# Substitutions in an antibody Fv against an archaeal thioredoxin family protein

The target, a thioredoxin family protein from Archaea (residues written without a prefix): MKLKVFVMDGCPNCPEAKRIAKEVAEELGLSYVEVDIGKPDGQIEGLMLQIASTPSIALEDEVLVRGRVLPKEELMREVLRRLEHRNDD

The starting Fv and first reference (chains prefixed H: and L:, each numbered sequentially): VH: EVQLVQSGAEVKKPGASVKVSCKASGYTKTIGSIHWVRQAPGQGLEWIGGIVPTVRVAKYRQKFQGRVTMTADTSTSTVYMELSSLRSEDTAVYYCARPVIRIEEDRVDRNTYVWGQGTLVTVSS VL: DVQVTQSPSSLSASVGDRVTITCRSSQSLTDSSGNKYLSWYLHKPGKAPQLLIYEGSNRASGVPDRFSGSGSGTDFTLTISSLQPEDFATYYCMQNPGMQWTFGQGTKVEIK

Computed backbone of the complex, before any changes:
Amino acid sequence: MKLKVFVMDGCPNCPEAKRIAKEVAEELGLSYVEVDIGKPDGQIEGLMLQIASTPSIALEDEVLVRGRVLPKEELMREVLRRLEHRNDD
Amino acid sequence: EVQLVQSGAEVKKPGASVKVSCKASGYTKTIGSIHWVRQAPGQGLEWIGGIVPTVRVAKYRQKFQGRVTMTADTSTSTVYMELSSLRSEDTAVYYCARPVIRIEEDRVDRNTYVWGQGTLVTVSS
Amino acid sequence: DVQVTQSPSSLSASVGDRVTITCRSSQSLTDSSGNKYLSWYLHKPGKAPQLLIYEGSNRASGVPDRFSGSGSGTDFTLTISSLQPEDFATYYCMQNPGMQWTFGQGTKVEIK
Repeated sequence: MKLKVFVMDGCPNCPEAKRIAKEVAEELGLSYVEVDIGKPDGQIEGLMLQIASTPSIALEDEVLVRGRVLPKEELMREVLRRLEHRNDD
Repeated sequence: EVQLVQSGAEVKKPGASVKVSCKASGYTKTIGSIHWVRQAPGQGLEWIGGIVPTVRVAKYRQKFQGRVTMTADTSTSTVYMELSSLRSEDTAVYYCARPVIRIEEDRVDRNTYVWGQGTLVTVSS
Repeated sequence: DVQVTQSPSSLSASVGDRVTITCRSSQSLTDSSGNKYLSWYLHKPGKAPQLLIYEGSNRASGVPDRFSGSGSGTDFTLTISSLQPEDFATYYCMQNPGMQWTFGQGTKVEIK
């Protein structure tokens, strides 16, 4: 399962978002992926998820955070809510 | 690397409780998520539940709901699993497991689990 | 509740044999993005379980090339291309589409 961080060059808040997402991914045992929406492949993926701003964070194809940094505990709770919904189904 | 060290074997009577510890040691930044799995004699592996210490969220298999409690002490990097109202069927080796993922230069370098050595819990009259 | 069934429950084989173990889930373990929420474990008495395959087909660190995983949806397969003496053990599939883990009942591989 992939935790994706959508970033671009010159994004002032992207370094902090990356650090937080790496920590969440490591603690939960998730794959960590950076998507650069300034590059061709990242632009396509960002468009498919309607990413208009950076940083943004998704769990697979479900966007959790748009255009802002979420504190680590809050991001972790958002990820866990989605994981619990998968179990309930 | 990260190691998980569990508390020693225990012998309990039916109706008692047991509390097994799992301590993360070695080079680690955080405890991480901890899963508990058991194997009774002649049986397969059985998931009991998991805990995420950072946010104190725990999820238990429905079979154990009401009898199991998982807690963490982040200051000692230790997770606990307490099983109450013990029955002879609870005789098993209990394992804890933690993910180990190394992320270098935006790539996953390793994806696996580290396991504790196991704790034998015997429930007998 | 998701149910997982392994086949066979046990088998006898010789060193060098090709071994195939199957795992069937009551629900699809492949999501719309193609992610697969099934793992394979090896377990020997007195030792902790060992992860062999994760996400359907990826070998864990240090796992020999003779182990391979395949499948999608509800049906998954572990193949050992040439059985070695250290491979006589019990094998489990495990599904975790979310936070909960569900193990199959196990397949015991015994020496013929």

All structures and binding outcomes here are computed predictions, with no laboratory measurement behind them.

## L:P97→L

Problem: What happens when leucine replaces L:P97 in CDR-L3?

Solution: Predicted affinity decreases sharply, and the reference stays. The proline only grazes M1, R86 and N87, yet the mutant has no reliable binding pose. Proline may help shape the loop in this particular sequence, since its slight contacts do not explain the loss.

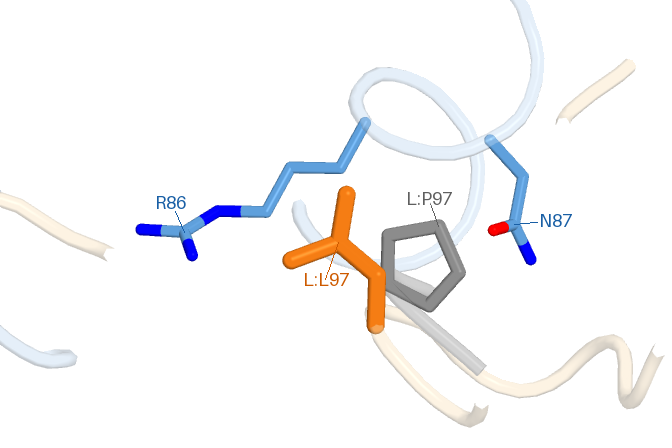
L:P97→L beside R86 and N87, with the old side chain gray, the new one orange and target residues blue. The close-ups each come from a single predicted structure, whose polar contacts are dashed; only those that persist from model to model count as bonds in the text.

## H:S33→Q and H:D106→Y

Problem: How does the Fv fare with glutamine at H:33 in CDR-H1 and tyrosine at H:106 in CDR-H3?

Solution: Predicted binding is far weaker, so neither is kept. H:S33 hydrogen-bonds to the backbone of E27 through both its own backbone and its hydroxyl, while H:D106 has no stable target contact. The mutant cannot be placed with confidence, and either substitution could be responsible.

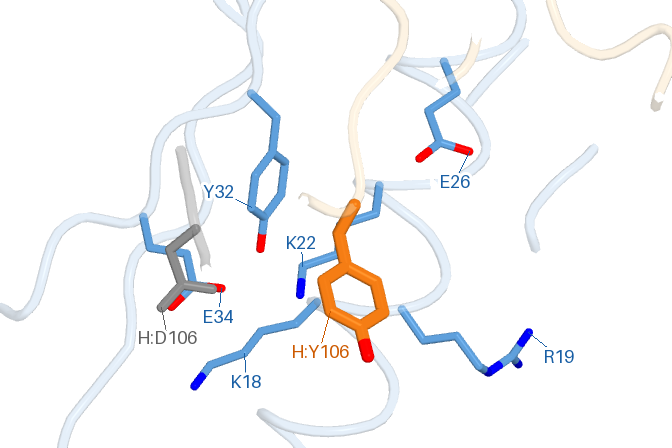
H:D106→Y overlaid on the reference pose, near K18, R19, K22, E26, Y32 and E34.

## L:G98→E

Problem: What does glutamate do in place of L:G98 in CDR-L3?

Solution: It greatly decreases predicted affinity and is dropped. The glycine lightly brushes L83, R86 and N87, and the mutant finds no convincing pose despite that nearby arginine. The loop may depend on glycine's small size or backbone freedom.

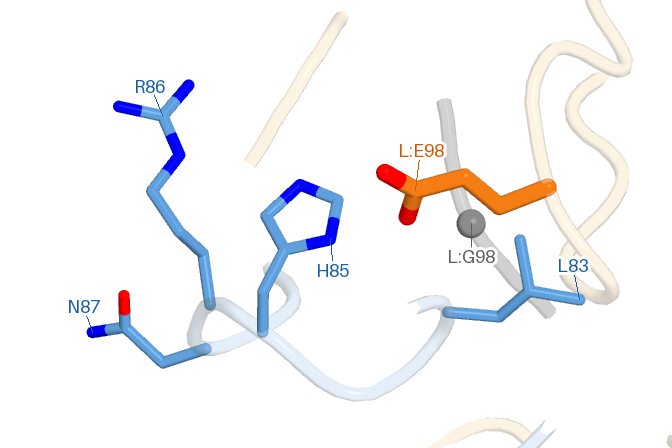
L:G98→E with target residues L83, H85, R86 and N87.

## L:M99→G

Problem: What follows from removing the side chain of L:M99 in CDR-L3?

Solution: Much weaker predicted binding follows, leaving the reference unchanged. L:M99 hydrogen-bonds to N87 through its backbone. Glycine could in principle do the same, but the mutant's pose is uncertain, suggesting that side-chain bulk or a less flexible backbone matters here.

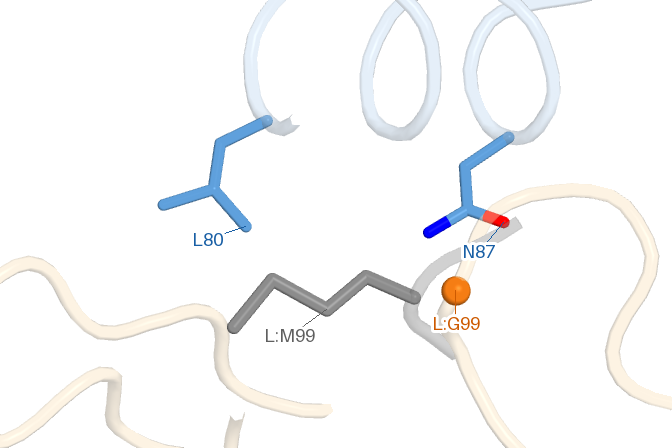
L:M99→G overlaid on the reference pose, beside L80 and N87.

## L:N35→A

Problem: How does trimming L:N35 in CDR-L1 to alanine affect the design?

Solution: Predicted affinity is essentially unchanged, and the reference is retained. The asparagine's hydrogen bond to E60 gives way to a faint contact, and L:S33 loses its bond to D61. These polar links appear to add little, perhaps because water serves the acidic groups about equally well.

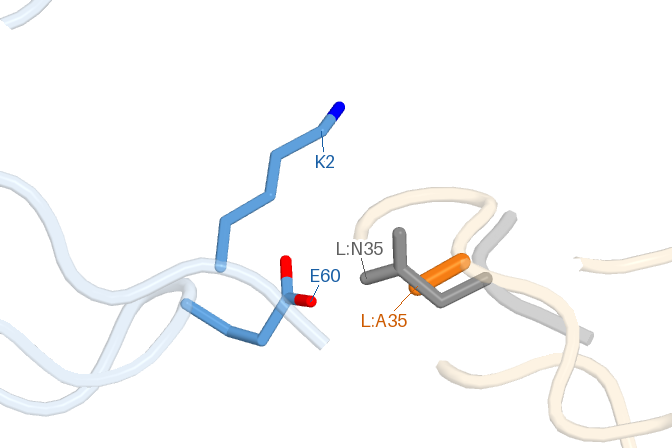
L:N35→A near target residues K2 and E60.

## H:V55→D

Problem: What is the effect of aspartate in place of H:V55 in CDR-H2?

Solution: Predicted affinity decreases steeply, so valine stays. It rests against E73, M76 and R77 on a target helix, with a backbone hydrogen bond to R77. The mutant has no dependable pose. A carboxylate probably suits neither the nonpolar M76 nor the negative E73.

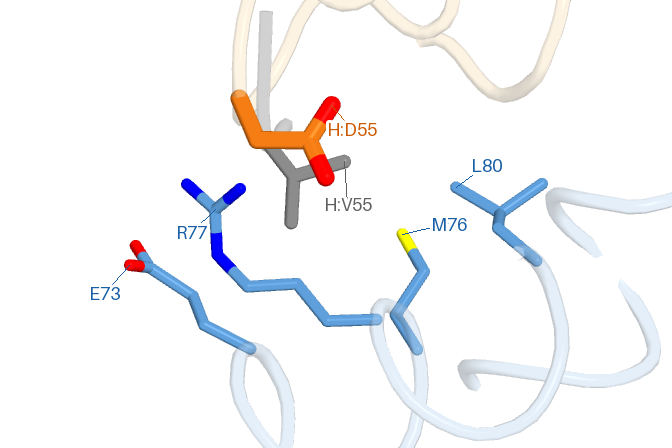
H:V55→D overlaid on the reference pose, with E73, M76, R77 and L80.

## L:Y37→G

Problem: How does the design respond when L:Y37 in CDR-L1 becomes glycine?

Solution: Predicted binding holds about level, and the substitution is not adopted. Tyrosine lies against M1 and hydrogen-bonds to R86, whereas glycine makes no lasting contact. The bond from L:S33 to D61 also goes, while L:E55 gains one to S31. That gain may compensate, or the lost contacts may be worth little.

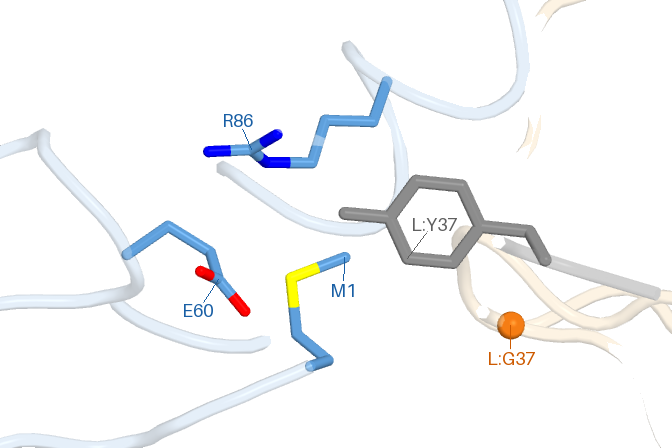
L:Y37→G beside target residues M1, E60 and R86.

## H:S33→F and L:G98→T

Problem: What comes of pairing phenylalanine at H:33 in CDR-H1 with threonine at L:98 in CDR-L3?

Solution: The pair makes predicted binding far weaker and is discarded. The serine bonds to E27 and the glycine skims L83, R86 and N87, but no trustworthy pose shows what their replacements do. Both add bulk, and their effects cannot be separated.

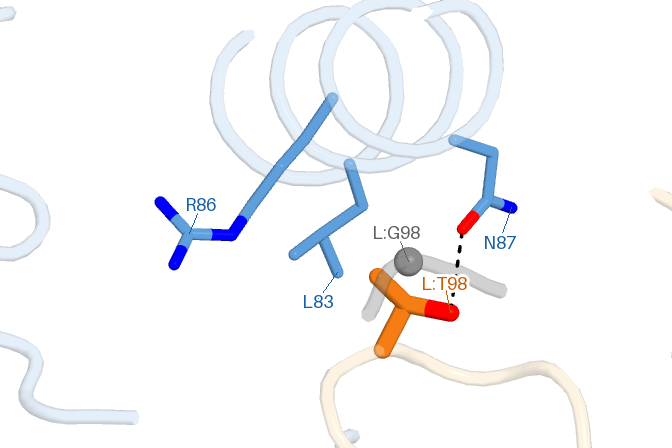
L:G98→T near target residues L83, R86 and N87.

## L:M99→L

Problem: How does leucine compare with methionine at L:99 in CDR-L3?

Solution: Predicted affinity increases, and this mutant becomes the reference. Methionine's backbone hydrogen bond to N87 is exchanged for packing against L83 and E84 on the target's last helix. A branched, less flexible nonpolar side chain plausibly settles more easily on this surface.

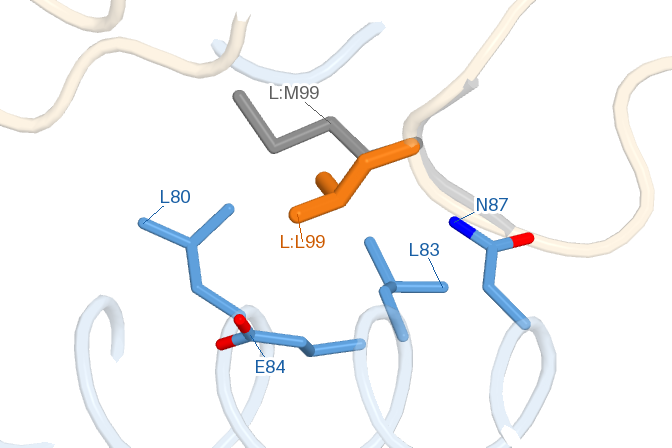
L:M99→L with target residues L80, L83, E84 and N87.

## H:T30→N and L:P97→L

Problem: With L:L99 in place, what do asparagine at H:30 in CDR-H1 and leucine at L:97 in CDR-L3 do together?

Solution: Predicted binding is stronger, and both enter the reference. H:N30 still lies against E27, though without threonine's hydrogen bond in this model. Where proline made only glancing contact, L:L97 packs against R86 and bonds to it through the backbone. L:S33 switches its hydrogen bond from D61 to E60.

Neither substitution can take sole credit. L:P97→L alone is very unfavorable in the starting Fv, so its effect seems to depend on context, possibly the nearby L:L99.

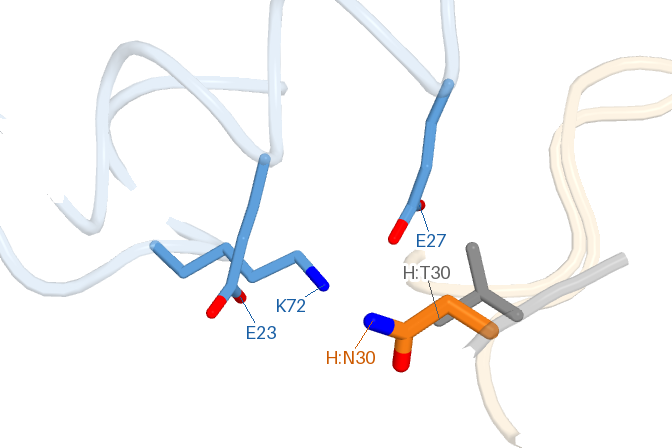
H:T30→N near target residues E23, E27 and K72.

## L:L99→K

Problem: What happens when lysine takes the place of L:L99 in CDR-L3?

Solution: There is a large decrease in predicted affinity, and leucine is kept. Its packing against L83 and E84 gives way to an ill-defined pose. Although lysine might have paired with E84, the position seems to prefer nonpolar bulk, consistent with the glycine and methionine results.

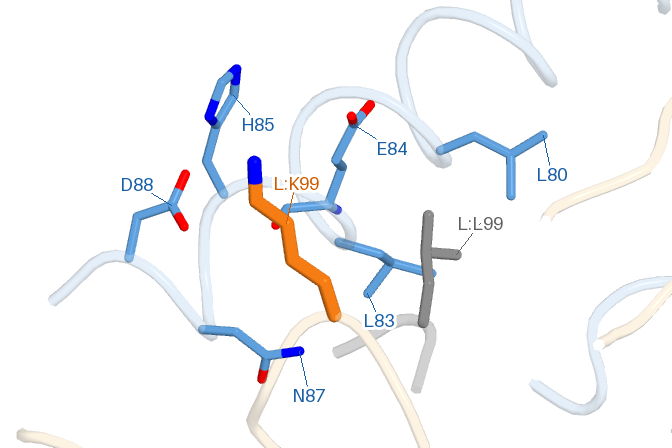
L:L99→K overlaid on the reference pose, near L80, L83, E84, H85, N87 and D88.

## H:S33→L

Problem: What does leucine alone do at H:33 in CDR-H1?

Solution: It increases predicted affinity and joins the reference. The hydroxyl's bond to E27 is lost, but the backbone-to-backbone bond survives and leucine adds packing against L28. Elsewhere, H:R98 gains a salt bridge with E26 and H:I103 meets Y32, while L:L99 loses its packing on E84. Covering L28, together with the new CDR-H3 contacts, probably outweighs the losses.

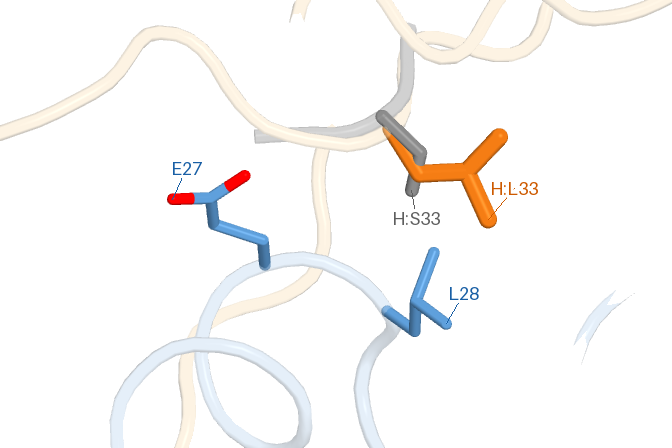
H:S33→L beside target residues E27 and L28.

## L:G98→R

Problem: How does arginine fare at L:98, now between two leucines in CDR-L3?

Solution: Predicted binding is weaker, so glycine remains. Arginine makes much more contact, packing against R86, bonding to its backbone and forming a salt bridge with D88. L:L99 also gains a backbone bond to L83. However, L:L97 loses its bond to R86 and H:R98 its salt bridge with E26. Accommodating the side chain apparently costs more than its contacts return.

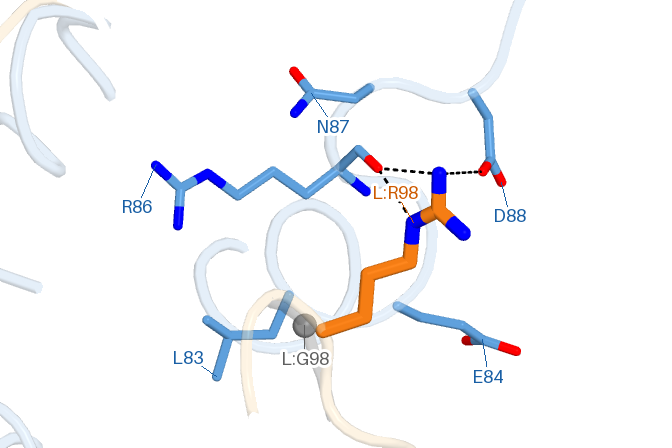
L:G98→R with target residues L83, E84, R86, N87 and D88.

## H:V55→Y

Problem: What results from putting tyrosine at H:55 in CDR-H2?

Solution: Predicted affinity decreases greatly, and the reference stands. Packing shifts from E73, M76 and R77 to K72, E73 and M76. H:T54 loses its contact with M76, and the salt bridge from H:R98 to E26 breaks. New backbone bonds, from H:V108 to Y32 and from L:L99 and L:Q100 to N87, do not compensate. The ring is probably too large for the place valine fills.

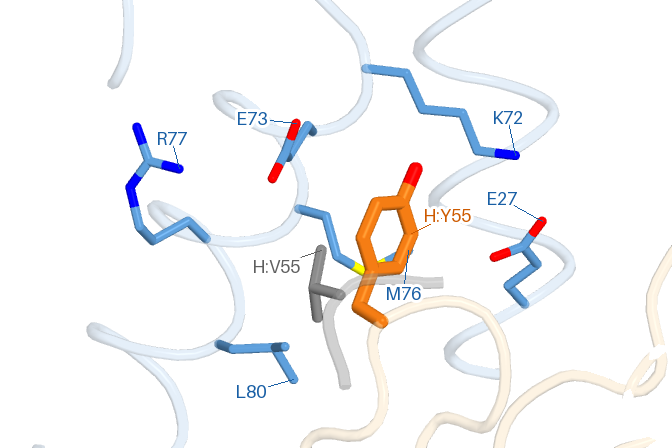
H:V55→Y among target residues E27, K72, E73, M76, R77 and L80.

## L:Q100→H

Problem: How does histidine compare with glutamine at L:100 in CDR-L3?

Solution: The two are comparable in predicted affinity, and glutamine stays. It only brushes N87, whereas histidine packs against that residue, and both L:H100 and L:L99 gain backbone bonds to it. N87 lies near the target's C-terminus, where mobility may limit the value of extra contacts.

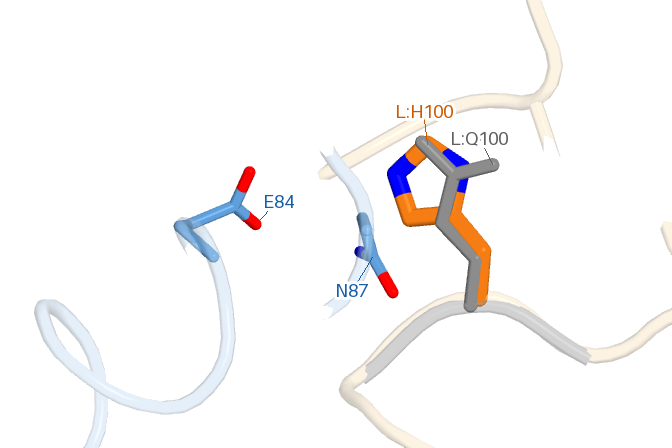
L:Q100→H near target residues E84 and N87.

## L:G98→Y

Problem: What is the effect of an aromatic side chain, tyrosine, at L:98 in CDR-L3?

Solution: The mutant shows weaker predicted binding and is set aside. Like glycine, tyrosine makes only marginal contact, here with L83 and H85. L:L99 gains a backbone bond to L83, but R86 loses its packing with L:Y37 and its hydrogen bonds to L:Y37 and L:L97. As with arginine, a side chain here seems to disturb its neighbors.

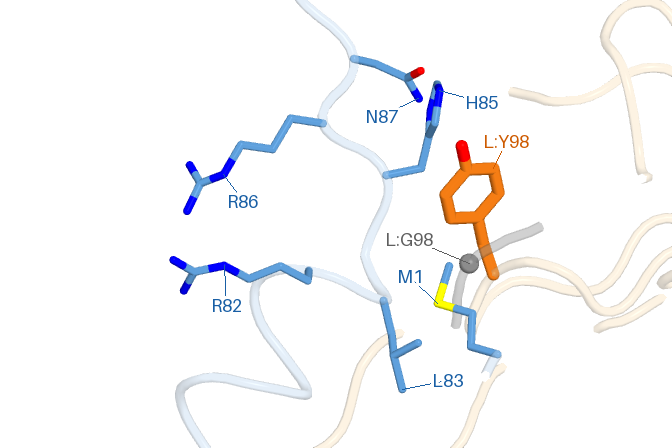
L:G98→Y with target residues M1, R82, L83, H85, R86 and N87.

## H:R98→N

Problem: What happens when H:R98 in CDR-H3 becomes asparagine?

Solution: Predicted affinity decreases, and arginine is retained. Its salt bridge with E26 disappears, and the shorter, neutral asparagine has no consistent target contact. H:K29 takes up E26 and H:D106 meets E34, but H:N30 and H:L33 lose their packing on E27 and L28, respectively. Arginine's reach and charge may therefore help seat CDR-H1 as well.

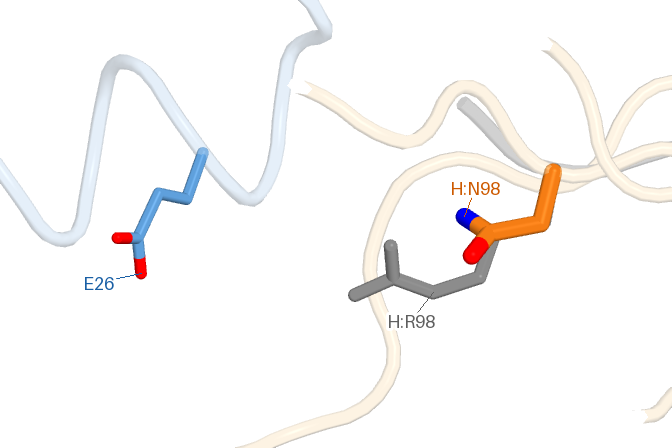
H:R98→N beside target residue E26.

## H:G32→E

Problem: How does the design respond to glutamate in place of H:G32 in CDR-H1?

Solution: Predicted binding is far weaker, and the reference is unchanged. Glycine sits just within reach of E27. The mutant adopts a different pose, with glutamate loosely touching M8, I37, G38 and Q43. Added bulk and negative charge beside E27 probably make the original arrangement unfavorable.

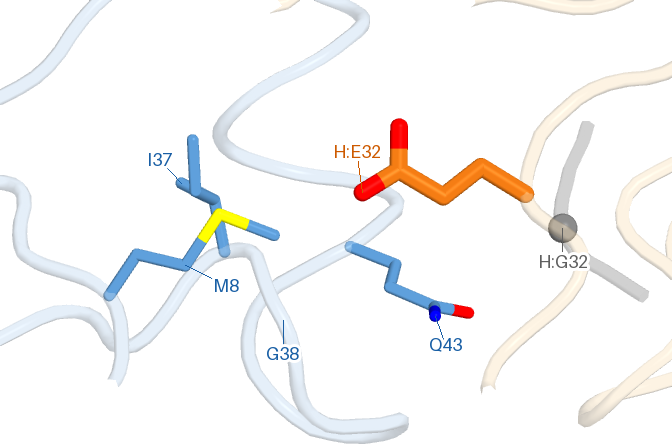
H:G32→E with the reference Fv overlaid on the new pose, near M8, I37, G38 and Q43.

## The final design

The best design overall carries H:T30→N, H:S33→L, L:P97→L and L:M99→L. Its predicted binding is far stronger than that of the starting Fv, and its interface is modelled with confidence.

Its sequence: VH: EVQLVQSGAEVKKPGASVKVSCKASGYTKNIGLIHWVRQAPGQGLEWIGGIVPTVRVAKYRQKFQGRVTMTADTSTSTVYMELSSLRSEDTAVYYCARPVIRIEEDRVDRNTYVWGQGTLVTVSS VL: DVQVTQSPSSLSASVGDRVTITCRSSQSLTDSSGNKYLSWYLHKPGKAPQLLIYEGSNRASGVPDRFSGSGSGTDFTLTISSLQPEDFATYYCMQNLGLQWTFGQGTKVEIK

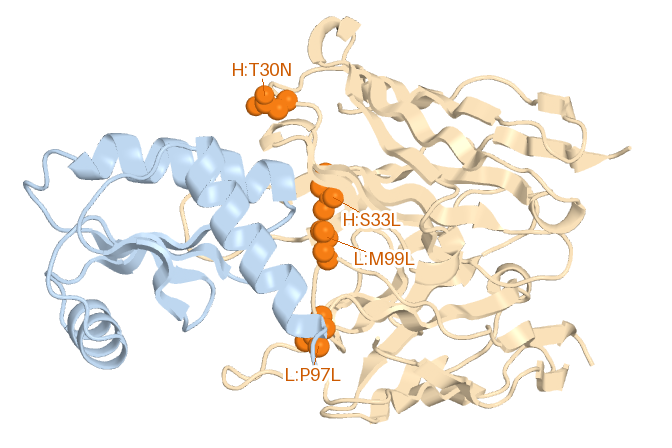
The whole final complex, with the target pale blue, the binder pale orange and side chains that differ from the start as orange spheres.

## What this target wants from a binder

The predictions favor a heavy chain that grips two helices. On the stretch from E26 to L28, they favor a long positive side chain at H:98 for E26, and leucine at H:33 to cover L28 while its backbone bonds to E27. H:N30 and H:T54 also hydrogen-bond to E27 in the final model, and H:P99, H:I101 and H:I103 extend the nonpolar contact over G29, L30 and Y32. On the last helix, H:V52, H:V55 and H:V57 cover the surface around M76 and L80, with compact valine preferred at H:55.

In CDR-L3, the favored pattern is leucine, glycine, leucine at L:97 to L:99. In the final model L:L97 engages R86 and L:L99 rests on L80, although leucine at L:97 is supported only alongside H:N30 and L:L99.

The predictions argue against aspartate or tyrosine at H:55, glutamate at H:32, loss of the arginine at H:98, glycine or lysine at L:99, and the tested replacements of L:G98. Removing the CDR-L1 bond to E60 or adding contacts to N87 makes little predicted difference, so a new contact is best judged by what it does to the rest of the interface.